Researcher: The target is a Tat pathway signal sequence domain protein from Actinomycetes.

Target sequence: MMVNNYGVSRRALLGVGGLMLGVGLVGCSDSEGEVDSSWESVTVGRITVSHPKEWVEKPPENENFTKNFADGPHGMQIAGHYSADTEPTLAWSVLKFMISGTFEGYHAKGYQEITIKGAAKAIKCPFDFTDKGKSARGYWLVASGVLPTEGTAIVLLRLPGDDTNLVDKVLLRCRLRRDLVSCLRWWRWR

Starting nanobody: QVQLVESGGGLVQAGGSLRLSCAASGRTDSTKMMGWFRQAQGKEREFVATILLKNGNTYYTNSVKGRFTISRDDATNTVYLQMNSLKPEDTAIYYCAAGRPKLGIPPYYPSAWDYWGQGTQVTVSS

Modeller: The complexes are modelled, and the binding outcomes are predicted from them rather than measured.

Researcher: Numbering each chain sequentially, binder L52 in CDR2 rests against target F97 and M98. What does L52I do?

Modeller: It scores below the starting design, which stays. No reliable binding pose emerges, so contacts cannot explain the drop.

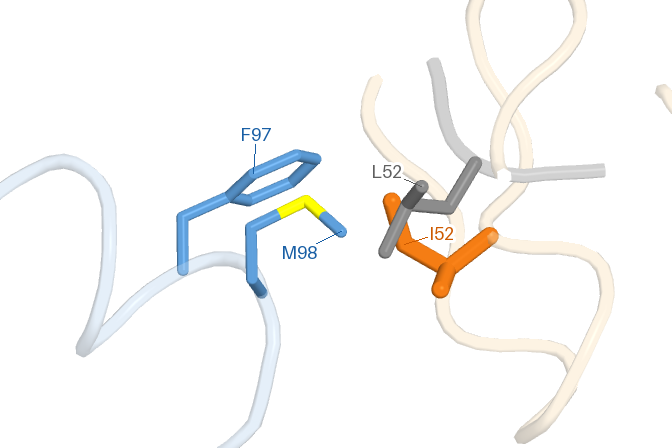
L52I beside target F97 and M98, with the old side chain gray, the new one orange and target residues blue. Here and below, any dashes link polar atoms that lie close in one sampled model; the discussion ignores those that don't recur across predictions.

Researcher: What about L52K/P101I/P110E? In CDR3, P101 touches target M98, while P110 has no steady partner.

Modeller: Predicted affinity is far higher, making this the current lead. The pose shifts, and K52 keeps contact with target F97 while hydrogen bonding to the backbone of F97, M98 and S100. Lysine's amine plausibly suits exposed carbonyls at this helix end. I101 grazes target N62, M98 and T102, and binder L103 gains target M98 and I99. This trial alone cannot apportion the credit.

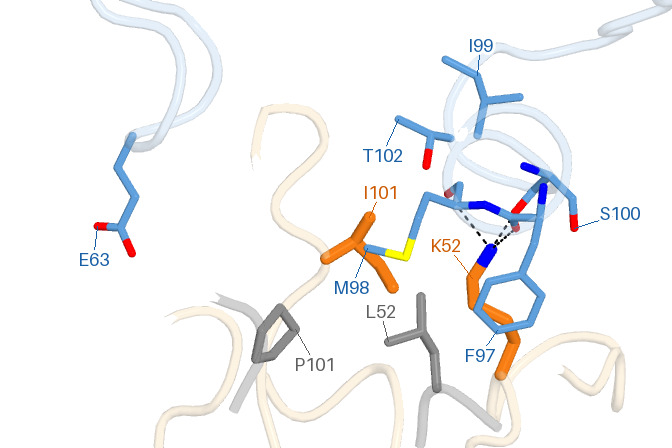
L52K and P101I near target E63, F97, M98, S100 and T102.

Researcher: M33 in CDR1 now touches target M98. How does M33L fare?

Modeller: It scores far above the current lead and replaces it. L33 reaches both F97 and M98 on the target, and binder L103 gains target F103. Branched leucine may fit this hydrophobic patch more snugly than flexible methionine.

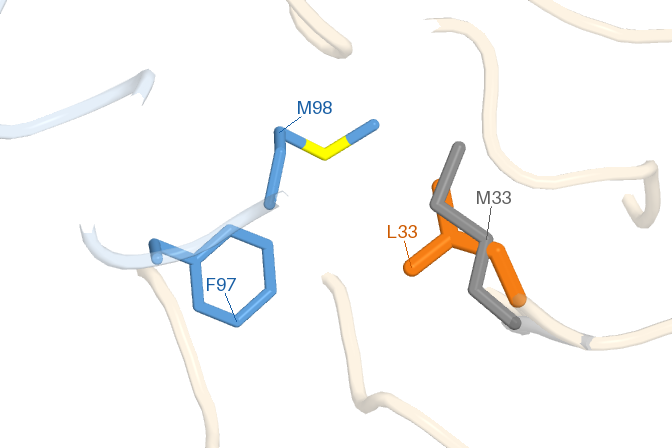
M33L beside target F97 and M98.

Researcher: I101 lies against target M98. What happens with the reversion I101P?

Modeller: It is predicted to weaken binding greatly, and the pose becomes uncertain. Isoleucine therefore matters in this background, perhaps for its nonpolar contact or because proline constrains the loop.

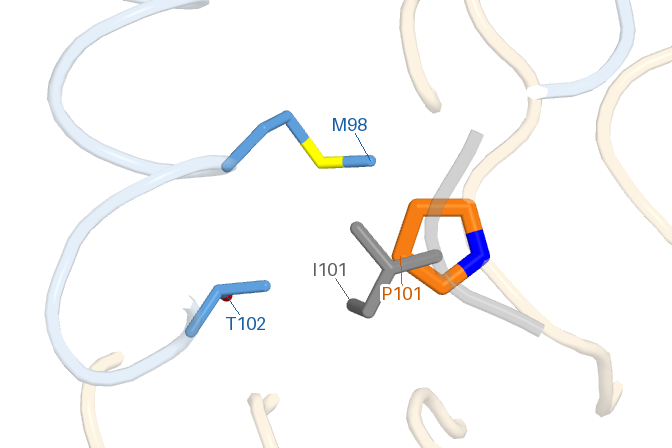
I101P laid onto the earlier pose, near target M98 and T102.

Researcher: And I101P/K102F/Y109E? Besides I101's contact, K102 touches target E63, while Y109 meets target S83 and hydrogen bonds to the A84 backbone.

Modeller: This scores far below the current lead, with no dependable pose. I101P alone is damaging, so the other mutations cannot be judged.

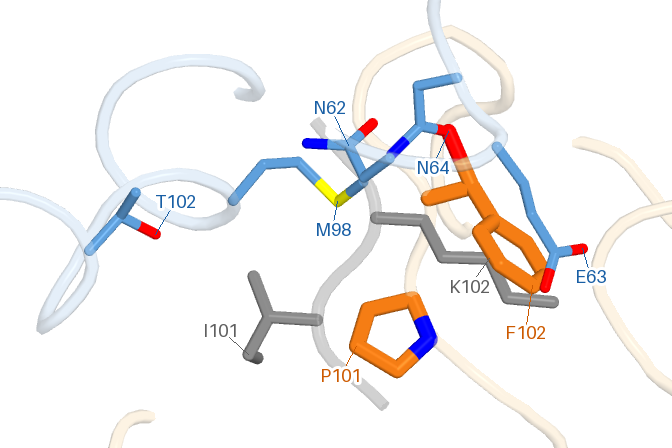
K102F and I101P near target N62, E63, N64 and M98.

Researcher: What does L33R do, where leucine contacts target F97 and M98?

Modeller: Predicted affinity is much lower, and the nanobody cannot be placed reliably. A long, charged side chain probably suits this nonpolar patch poorly.

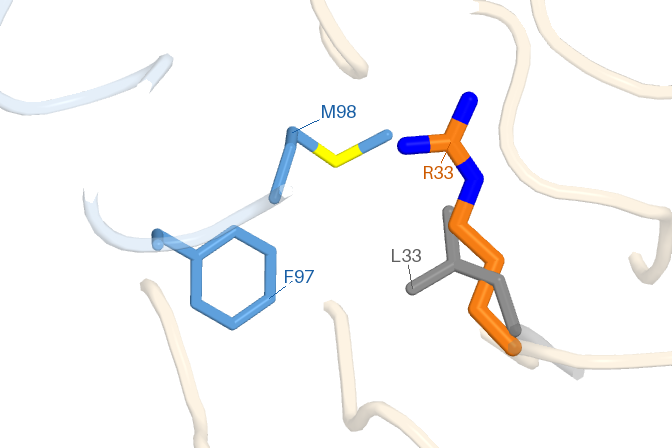
L33R laid onto the earlier pose, beside target F97 and M98.

Researcher: E110 has no steady target contact. What about E110P?

Modeller: It is predicted to strengthen binding and joins the current lead. P110 also lacks a steady partner, and binder Y108 loses a hydrogen bond to target D85, so contacts do not explain the gain. Proline might steady the loop.

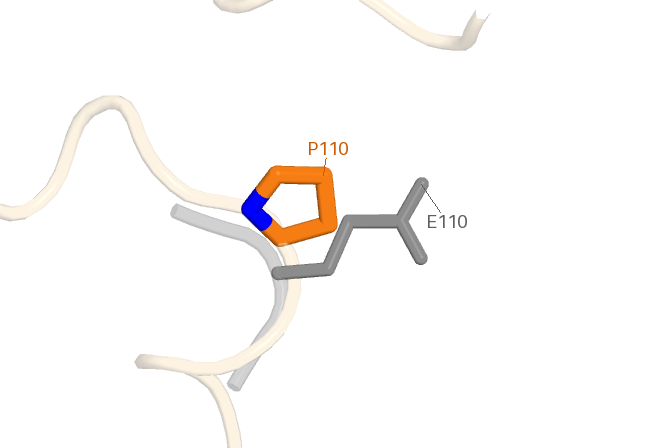
E110P, with no target residue close enough to draw.

Researcher: Consider T50A/N57D/Y109G. T50 and N57 in CDR2 touch target F97, N57 hydrogen bonds to target S100, and Y109 engages target S83 and A84.

Modeller: The variant scores far below the current lead and has no trustworthy pose. Trimming two side chains and adding a charge could each disrupt the interface, but their effects are not separated.

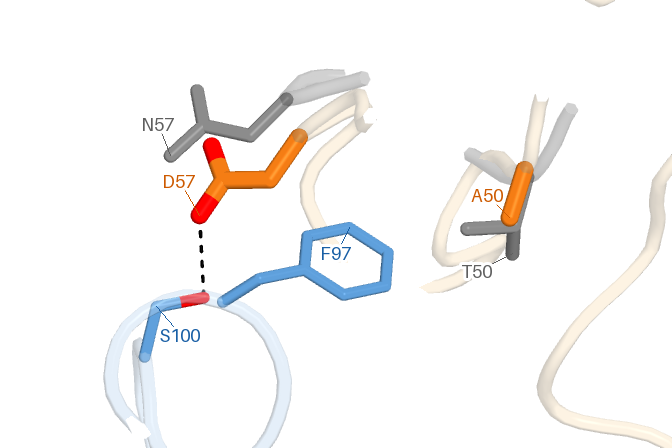
N57D and T50A near target F97 and S100.

Researcher: L103 in CDR3 sits among target N62, M98, I99 and W140. How does L103V compare?

Modeller: Its predicted affinity is far lower. Valine keeps target I99 and W140 and adds F65, but loses N62 and M98. Binder G104 also loses its backbone hydrogen bond with target E63. Valine may be too short, and new polar links from binder K102 and Y108 to target E63 and D85, respectively, do not compensate.

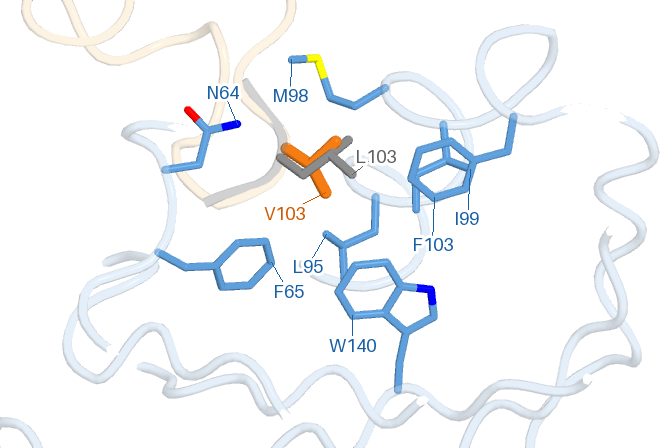
L103V among target F65, M98, I99 and W140.

Researcher: What about R100K/L103Y/Y108N? R100 forms a salt bridge with target E63, L103 occupies that pocket, and Y108 brushes target S83, D85, L90 and V94.

Modeller: The combination is predicted to weaken binding sharply. K100 loses the salt bridge, and N108 hydrogen bonds to target D85. Y103 lies against target N64 and A79, hydrogen bonding to T66 and the G80 backbone. Tyrosine may be too large for the pocket, though any of these mutations could contribute.

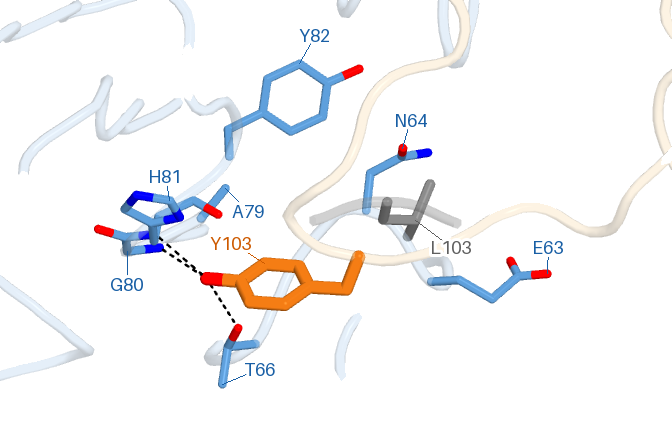
L103Y near target N64, T66, A79 and G80, with the old binder laid onto the new pose.

Researcher: And Y108G alone, at that light contact with target S83, D85, L90 and V94?

Modeller: It scores far below the current lead, without a convincing pose. Such slight contacts do not explain the loss, but the ring may support CDR3's shape, which glycine would loosen.

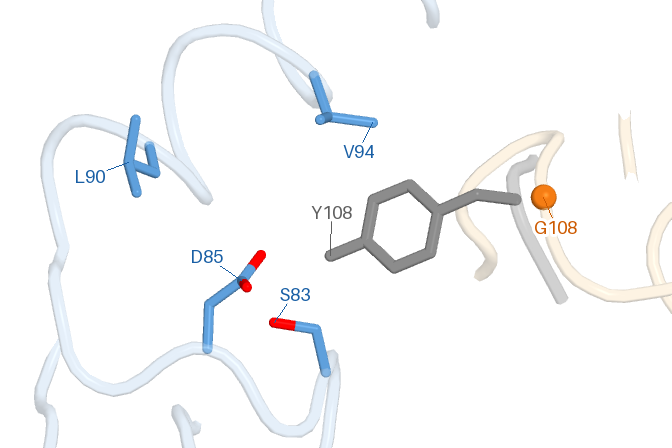
Y108G near target S83, D85, L90 and V94.

Researcher: How about Y59F/Y108A/Y109W? Y59 in CDR2 leans on target V94 and F97, while the other tyrosines lie near target S83.

Modeller: Predicted affinity is much lower, with no settled pose. Losing the Y108 ring is a plausible cause, given Y108G, but the aromatic swaps may also matter.

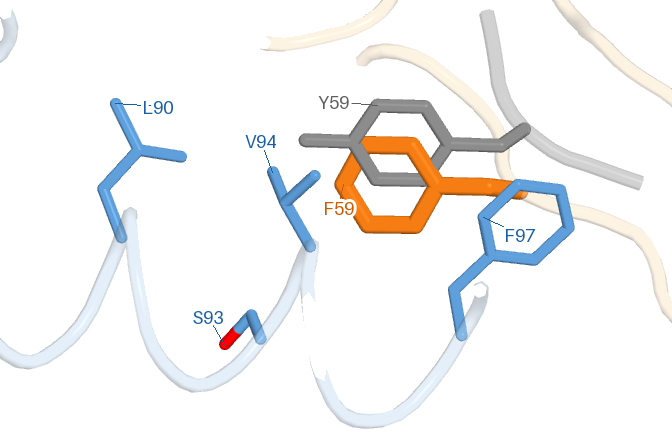
Y59F near target L90, S93, V94 and F97.

Researcher: What does L103M do, where leucine meets target N62, M98, I99 and W140?

Modeller: It is predicted to weaken binding greatly. Methionine touches target F65, M98, I99 and W140, while binder I101 loses target M98. With similar pocket contacts, the size of the drop is hard to explain. Leucine's shape may matter beyond its hydrophobicity.

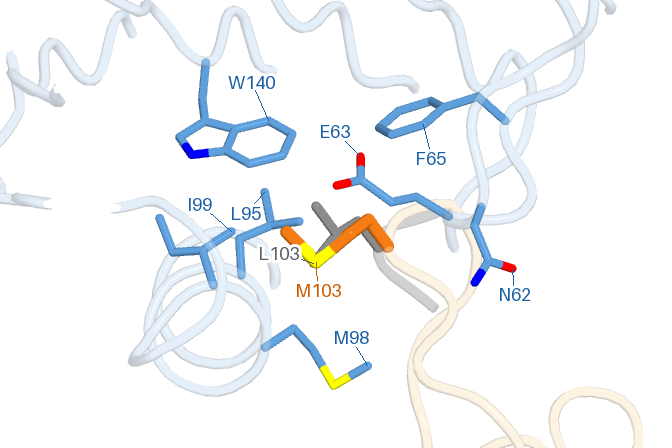
L103M among target N62, F65, M98, I99 and W140.

Researcher: And Y109R, replacing the tyrosine that contacts target S83 and the A84 backbone?

Modeller: That scores below the current lead. Arginine hydrogen bonds to the target backbone at H81 and Y82 instead. Binder K102 moves from target E63 to N64, L103 loses target N62, and G104 loses its bond to target E63, suggesting that the loop is displaced.

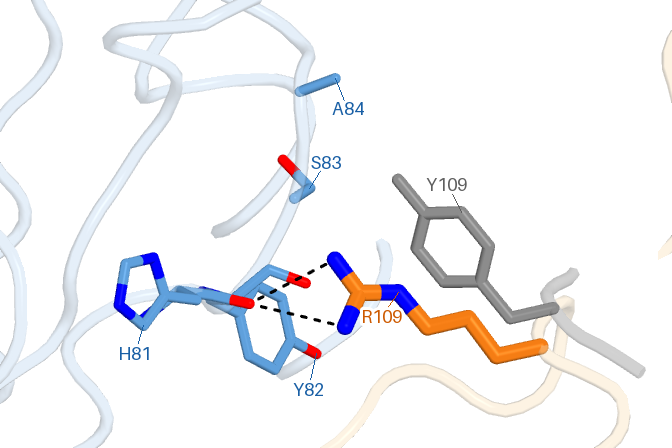
Y109R near target H81, Y82, S83 and A84.

Researcher: What about R100N/Y108R/Y109L? R100 pairs with target E63, Y108 skims the target around D85 and L90, and Y109 meets target S83 and A84.

Modeller: Predicted affinity is far lower, and the placement is unresolved. Asparagine cannot form a salt bridge and both rings are gone, so several causes are possible.

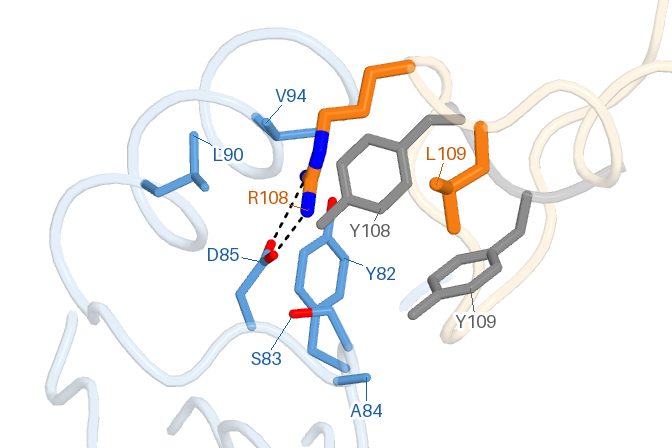
Y108R and Y109L near target S83, A84, D85, L90 and V94.

Researcher: How does L33F/L103W/Y108V fare? L33 touches target F97 and M98, L103 sits by target I99 and W140, and Y108 grazes target L90 and V94.

Modeller: It scores far below the current lead, and no clear pose results. The larger rings may crowd their sites, while valine may support the loop less well than tyrosine.

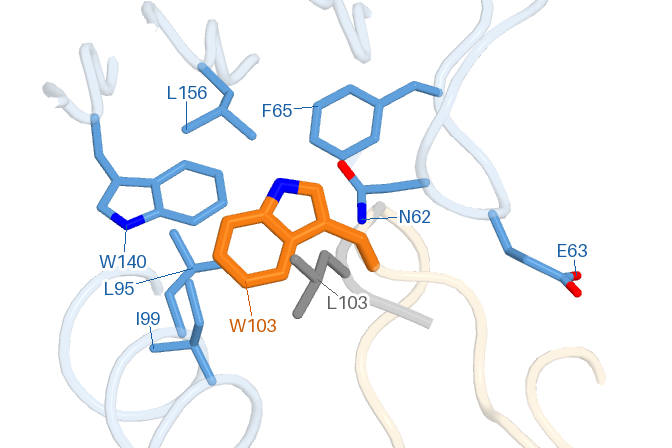
L103W laid onto the earlier pose, near target F65, L95, I99 and W140.

Researcher: Which design is best overall?

Modeller: The starting nanobody with M33L/L52K/P101I, whose predicted affinity is far higher than at the start. Position 110 is back to proline.

Final sequence: QVQLVESGGGLVQAGGSLRLSCAASGRTDSTKLMGWFRQAQGKEREFVATIKLKNGNTYYTNSVKGRFTISRDDATNTVYLQMNSLKPEDTAIYYCAAGRIKLGIPPYYPSAWDYWGQGTQVTVSS

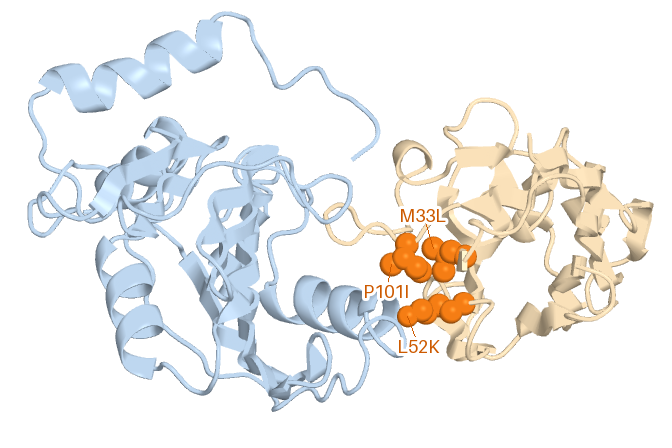
The final complex, with the target pale blue, the binder pale orange and side chains that differ from the start as orange spheres.

Researcher: What does this target want from a binder?

Modeller: The predictions favor covering the target helix around V94, F97 and M98 with aliphatic L33 and I101, alongside binder T50, Y59 and P107. At the helix end, the favored design supplies hydrogen bonds from K52, N55 and N57, though their individual contributions are untested.

In CDR3, they favor leucine at 103 for the pocket by target I99 and W140, tyrosines at 108 and 109, and proline at 110. Binder R100 and G104 hold target E63 through a salt bridge and a backbone hydrogen bond. The predictions argue against arginine at binder positions 33 or 109, proline at 101, glycine at 108, and even conservative swaps to valine or methionine at 103.